# Designing a minibinder against a viral tail fiber protein

The target is a tail fiber protein from Prokaryotic dsDNA virus sp.

Target sequence: MATTVTTATLKVDITETITLNGTTYDKTTTQSITGIAQYTSRVYQLKASTTHTVVEFASDPSNNVFDSDDFKYMRITNLDDTNAVNLTFATESNVGCAFQLDAGESFVISALTVDSNTSGGAITTLGHTISDLFIRTGASETDVEIVVATA

Starting binder: RRIYFFVRYGGKEYSVVELDLDKNEGISAESFAKKVREALKKIKDEVGDDDDDDFFDNAYQLLTELFLQIAQLLNLI

All structures and binding effects described here are predicted by computation, not measured.

## Strand 1 and the binder's termini

What does Ile3Glu do in the binder's first strand? Predicted binding is sharply reduced, so the starting design remains the incumbent, the best design so far. Ile3 lies against the target's Cys97 and Phe99, whereas the variant cannot be placed reliably. Burying a charge against these nonpolar side chains is probably costly.

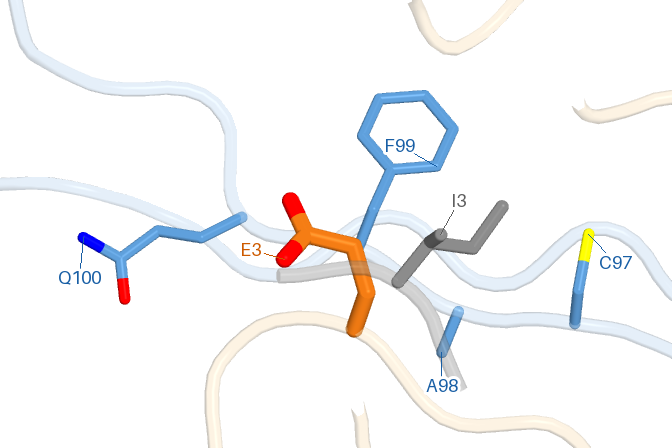
Ile3Glu beside the target's Cys97 and Phe99, with the old side chain gray, the new one orange and target residues blue. Here and below, any dashes link polar atoms that lie close in one sampled model; some don't hold up in repeat predictions, and the text doesn't count them.

How do Arg1Lys, at the N-terminus, and Phe6Asn, in strand 1, fare together? The variant comes out far behind in the prediction and is dropped. Arg1 forms a salt bridge with the target's Glu105, while Phe6 covers its Thr88, Gly96 and Cys97 and hydrogen-bonds to Gly96 backbone to backbone. The variant's position is uncertain. Lysine keeps the charge, making the lost ring the likelier, though unproven, cause.

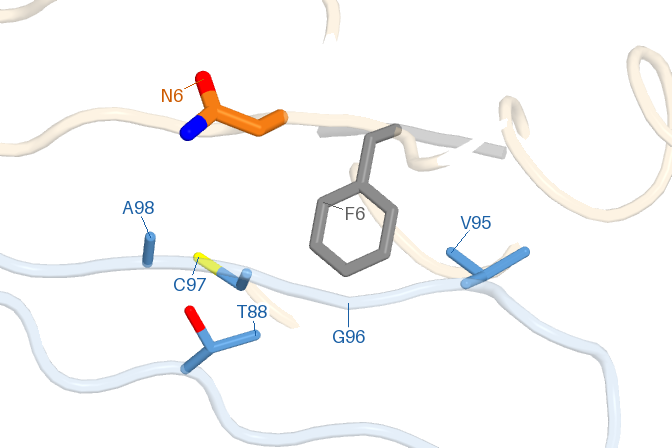
Phe6Asn near the target's Thr88, Gly96 and Cys97.

What about Phe6His with its neighbor Val7Ile? This is a much poorer predicted binder than the incumbent, which stays. No dependable complex emerges. Histidine is smaller and more polar than phenylalanine and may cover the target's Gly96 less well, or isoleucine may crowd the spot where Val7 meets the target's Val95.

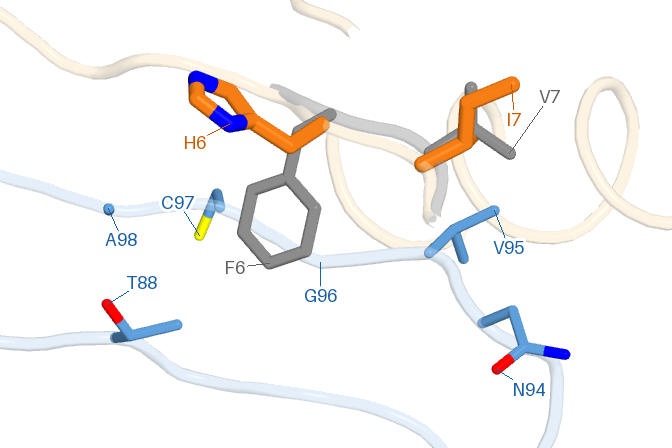
Phe6His and Val7Ile, overlaid on the incumbent's pose, near the target's Thr88, Val95 and Gly96.

Does Phe5Leu in strand 1, with Leu76Asn near the C-terminus, change the picture? Predicted binding falls steeply, and both are discarded. Phe5 rests on the target's Cys97, while Leu76 has no consistent partner there. The variant finds no clear placement. Either substitution removes nonpolar bulk that might support the interface or the binder's own fold.

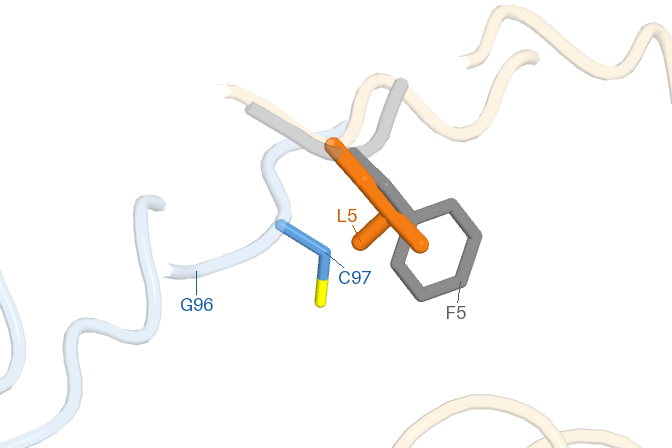
Phe5Leu, overlaid on the incumbent's pose, beside the target's Gly96 and Cys97.

## Where helix 2 and strand 1 meet the target

What follows from Arg1Gln plus Ile70Thr in helix 2? The prediction puts this variant far behind, and it is set aside. Its binding mode is unresolved. Glutamine lacks the charge for Arg1's salt bridge to the target's Glu105, and threonine brings a hydroxyl to where Ile70 touches the target's Cys97. Either could be responsible.

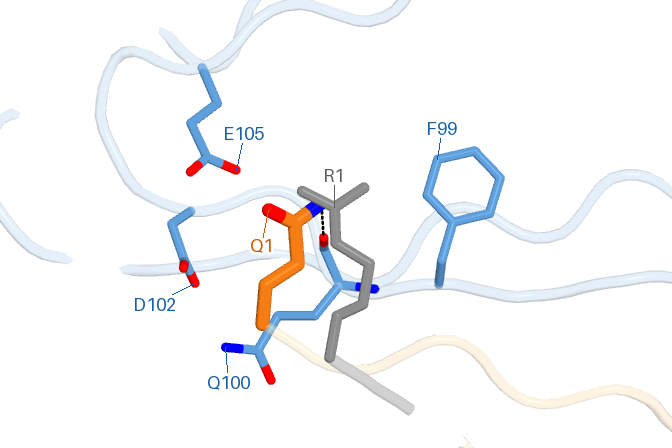
Arg1Gln near the target's Gln100, Asp102 and Glu105.

How does Ile3Ser combine with Leu66Phe in helix 2? Predicted binding is reduced, and the incumbent holds. Leu66 sits against the target's Gly96, Cys97 and Ile130, but the variant has no trustworthy placement. Serine may leave the target's Phe99 poorly covered, and a rigid ring may not fit leucine's space.

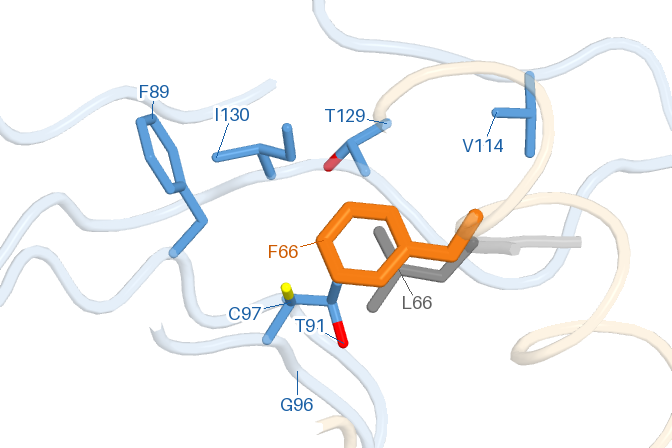
Leu66Phe among the target's Gly96, Cys97 and Ile130.

And Leu66Thr with Ile77Pro at the C-terminus? The result is a far poorer predicted binder, which is not kept. Again the complex is uncertain. Ile77 has no lasting target contact, so suspicion falls on the shorter, more polar threonine facing the target's Cys97 and Ile130, although proline's effect cannot be separated.

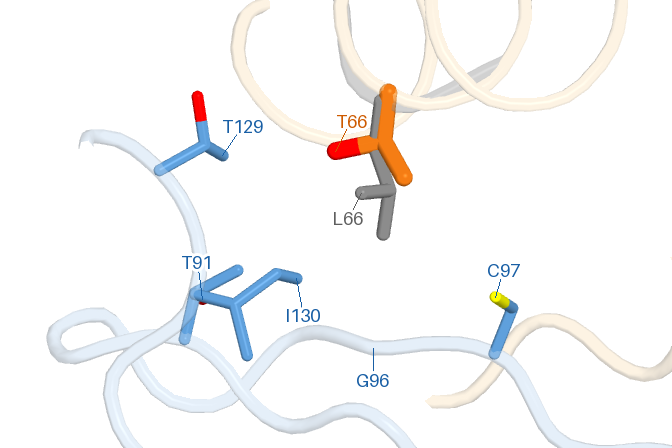
Leu66Thr, overlaid on the incumbent's pose, near the target's Gly96, Cys97 and Ile130.

What happens with Asn58Gln and Gln72Phe, both in helix 2? Predicted binding is essentially unchanged, and neither is adopted. Position 58 only grazes the target's Ser93 with either amide. Gln72 brushes the target's Val114, and Phe72 finds no regular partner. Both positions seem peripheral in this design.

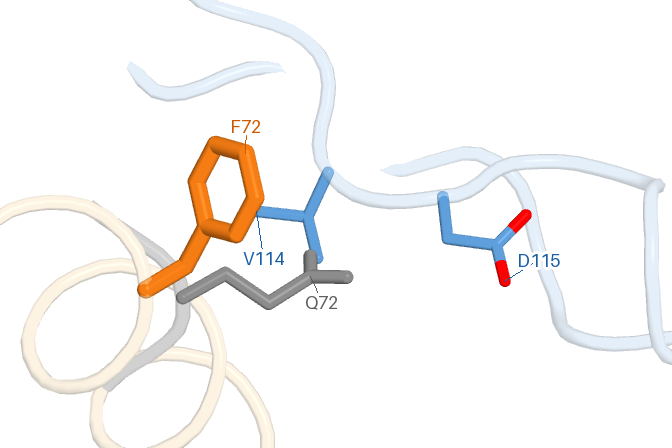
Gln72Phe near the target's Val114 and Asp115.

How does strand 1 respond to Phe6Met and Val7Ala? Predicted binding is greatly reduced, leaving the incumbent in place. The variant cannot be positioned with confidence. Both residues stay nonpolar, so shape may matter too: methionine lacks a flat ring to lay over the target's Gly96, and alanine offers its Val95 less surface.

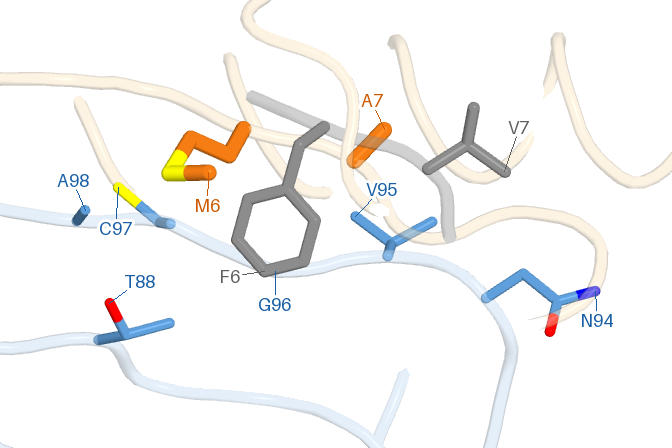
Phe6Met and Val7Ala near the target's Thr88, Val95 and Gly96.

## Helix 2 and the loop after it

What does Gln69Leu do in helix 2? Predicted binding is improved, and this variant becomes the incumbent. Gln69 touches the target's Val114 and hydrogen-bonds to its Thr129. Leucine gives up that bond, keeps Val114 and reaches the target's Leu126, while the binder's Leu74 loses the target's Phe99. Nonpolar packing appears to be worth more here than the hydrogen bond.

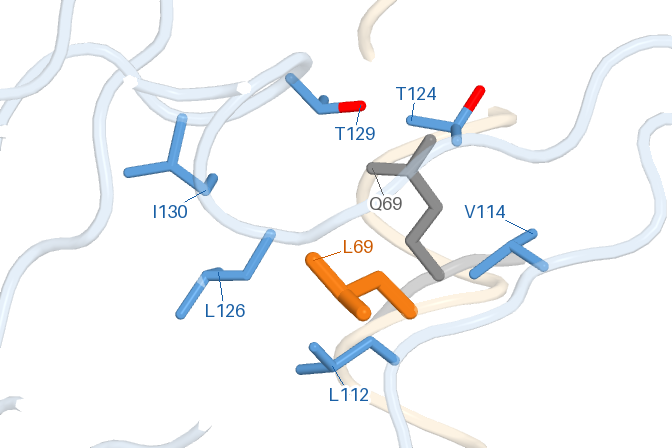
Gln69Leu among the target's Val114, Leu126 and Thr129.

Does Leu73Ile, in the following loop, matter? The prediction is about level, so Leu73 stays. Both isomers lie against the target's Phe107 and Ile109, suggesting that branching matters little here.

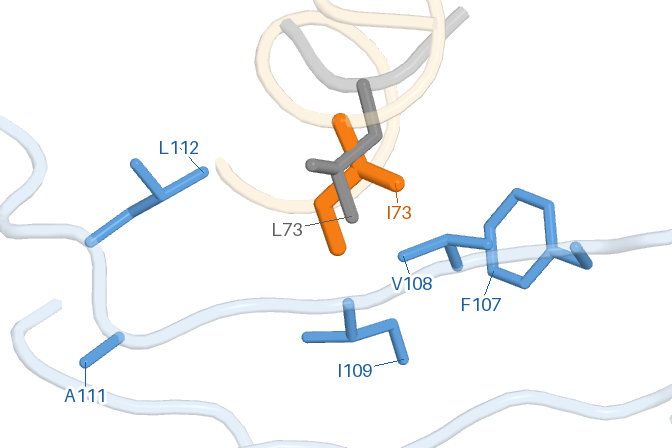
Leu73Ile beside the target's Phe107 and Ile109.

How do Ile70Tyr and Gln72Arg perform in helix 2? They come out behind in the prediction and are dropped. Tyrosine keeps Ile70's contact with the target's Cys97 and adds its Phe89, Phe99 and Phe107, while position 72 loses a faint touch on the target's Thr113. The binder's Glu65 gains the target's His128, but Leu66 loses the target's Ile130. The large ring may displace the helix, so extra contacts need not mean a better fit.

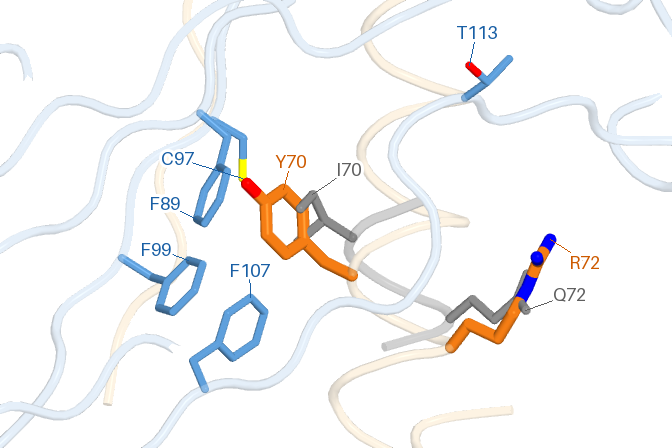
Ile70Tyr and Gln72Arg with the target's Phe89, Cys97, Phe99, Phe107 and Thr113.

What about Leu62Asn, earlier in the helix? This is a better predicted binder and takes over as incumbent. Leu62 leans on the target's Val95, whereas asparagine touches and hydrogen-bonds to its Ser93. The binder's Val7 picks up Val95, while Arg8 and Leu66 lose packing against the target's Asn94 and Ile130, respectively. A small amide plausibly suits this polar edge.

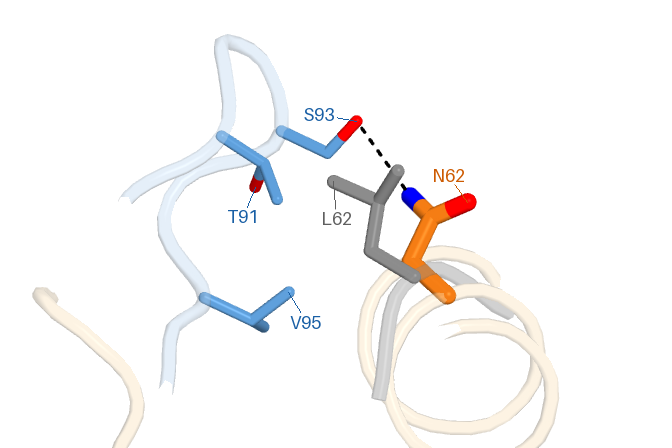
Leu62Asn near the target's Thr91, Ser93 and Val95.

What comes of Glu65Ala in the helix with Leu73Glu in the loop? The pair comes out ahead in the prediction, and both are carried forward. Position 65 switches from the target's Ser116 to its His128, and Glu73 still lies against its Phe107 and Ile109. The binder's Asn62 gains a hydrogen bond to His128, Leu66 regains the target's Ile130, and Leu69 reaches the target's Ala111. Alanine may let the helix settle closer, though neither substitution is tested alone.

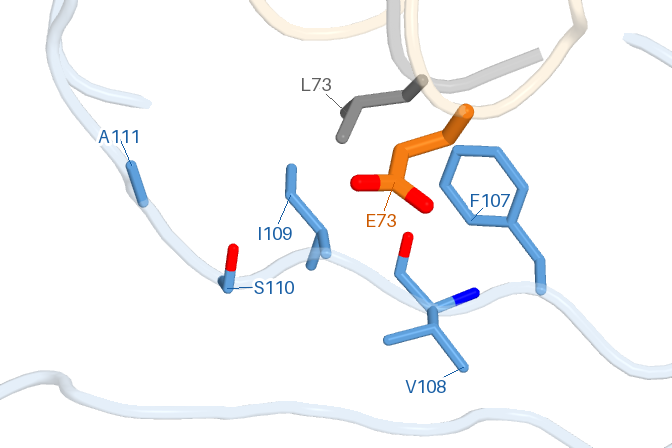
Leu73Glu beside the target's Phe107 and Ile109.

## Strand 1 and both helices

How does Ile3Thr fare alongside Leu66Phe? Predicted binding drops heavily, and the incumbent stands. Threonine keeps the target's Phe99 but loses its Cys97. Phe66 retains leucine's contacts and adds the target's Phe89. As with Ile3Ser and Leu66Phe, weaker nonpolar cover at position 3 and crowding at 66 are both possible causes.

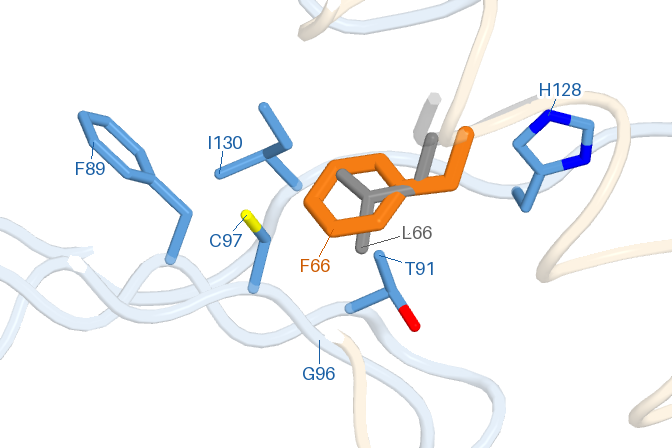
Leu66Phe among the target's Phe89, Thr91, Cys97 and Ile130.

What do Tyr4Pro in strand 1 and Phe55Met in helix 2 bring? The variant is a much poorer predicted binder and is discarded. Pro4 keeps a backbone hydrogen bond and packing with the target's Ala98, but Met55 lets go of its Asn94. The binder's Ile3 and Asn62 lose the target's Cys97 and His128, respectively, although Glu73 gains a bond to the target's Ser110 backbone. Proline may distort the strand, and the missing ring at 55 may also count.

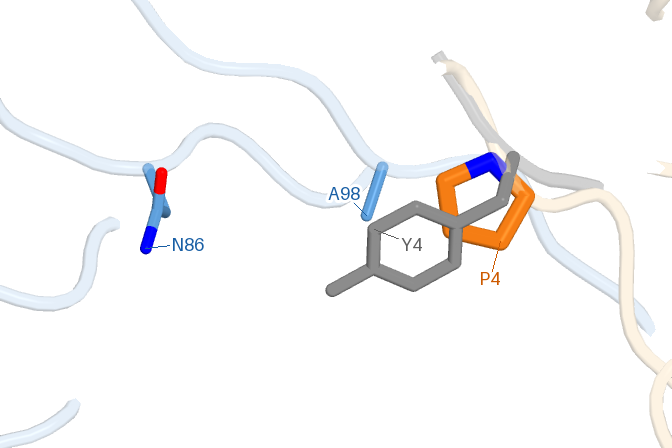
Tyr4Pro near the target's Asn86 and Ala98.

And Ile3Met with Thr64Ile in helix 2? Predicted binding is improved, making this the new incumbent. Methionine preserves contact with the target's Cys97 and Phe99, while position 64 trades the target's Thr118 for its Ile123, a good nonpolar match. The binder's Gln61 gains the target's His128, and Asn62 hydrogen-bonds to the target's Thr91. The binder's Val7 and Leu74 lose the target's Val95 and Phe99, respectively. The credit cannot be divided between the substitutions.

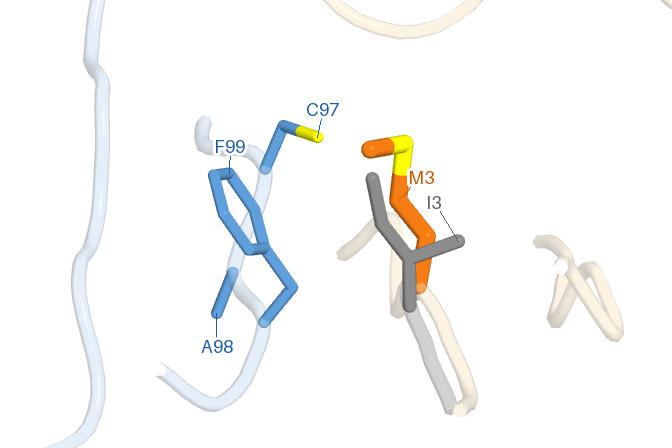
Ile3Met beside the target's Cys97 and Phe99.

What is the effect of Arg1Gly with Gln61Lys in helix 2? The variant falls behind in the prediction and is not retained. Glycine gives up Arg1's salt bridges to the target's Asp102 and Glu105 and its hydrogen bond to the target's Gln100 backbone. Lys61 only skims the target's His128, where glutamine nestled. These losses apparently outweigh the contacts that the binder's Val7 and Asn62 regain with the target's Val95 and Ser93.

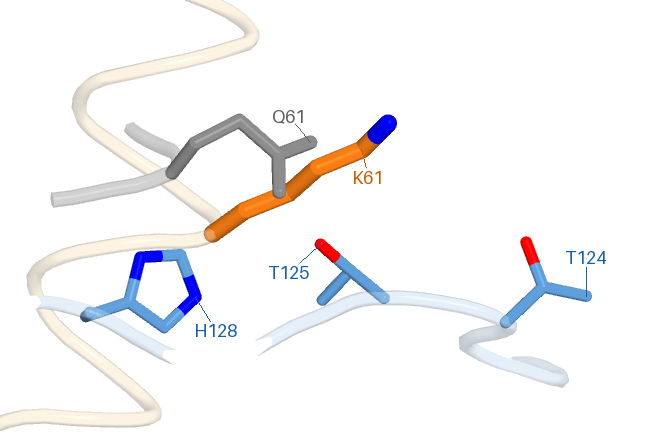
Gln61Lys near the target's Thr124, Thr125 and His128.

How do Ala29Glu in helix 1 and Leu74Met in the terminal loop turn out? They give a better predicted binder, and both are kept. Ala29 scarcely reaches the target's Ile123, whereas glutamate lies along its Ser119, Gly120 and Ala122, hydrogen-bonding to the backbone of the latter two. The binder's Gln61, Ile64 and Leu68 gain the target's Thr124, Ala122 and Ser119, respectively. Position 74 has no stable target contact before or after, so Glu29 anchoring this loop is the likelier explanation, though it is not isolated.

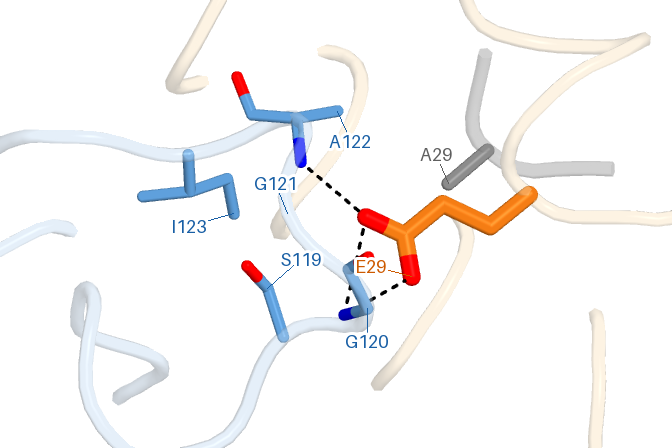
Ala29Glu beside the target's Ser119, Gly120 and Ala122.

## What the target wants

The best design carries Ile3Met, Ala29Glu, Leu62Asn, Thr64Ile, Glu65Ala, Gln69Leu, Leu73Glu and Leu74Met. It is a far better predicted binder than the start, with a confidently modelled interface.

Final binder: RRMYFFVRYGGKEYSVVELDLDKNEGISEESFAKKVREALKKIKDEVGDDDDDDFFDNAYQNLIALFLLIAQEMNLI

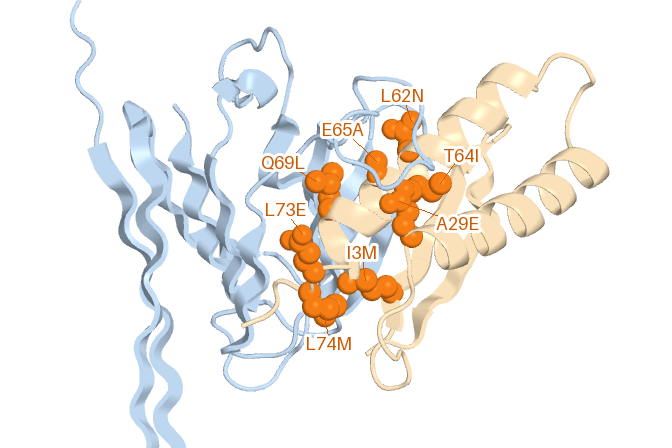
The final complex, with the target pale blue, the binder pale orange and side chains that differ from the start as orange spheres.

The predictions favor a binder strand whose backbone at positions 4, 6 and 8 pairs with the target's Ala98, Gly96 and Asn94. They favor methionine or isoleucine at 3 and keeping Phe5, Phe6 and Val7, with Arg1 facing the target's Asp102 and Glu105.

In helix 2, they favor aliphatic residues at 66, 69 and 70 over the target's nonpolar patch around Cys97, Val114 and Ile130, with isoleucine at 64 and alanine at 65. The rim appears to suit hydrogen-bonding side chains: the binder's Asn62 by the target's Thr91 and Ser93, Gln61 by its Thr124 and His128, and Glu29 against its loop backbone.

The predictions disfavor charge at position 3 most directly. On the evidence of paired substitutions, they also argue against small polar residues at 3, 66 or 70, aromatic rings at 66 or 70, proline at 4, and replacing Arg1 or Phe6.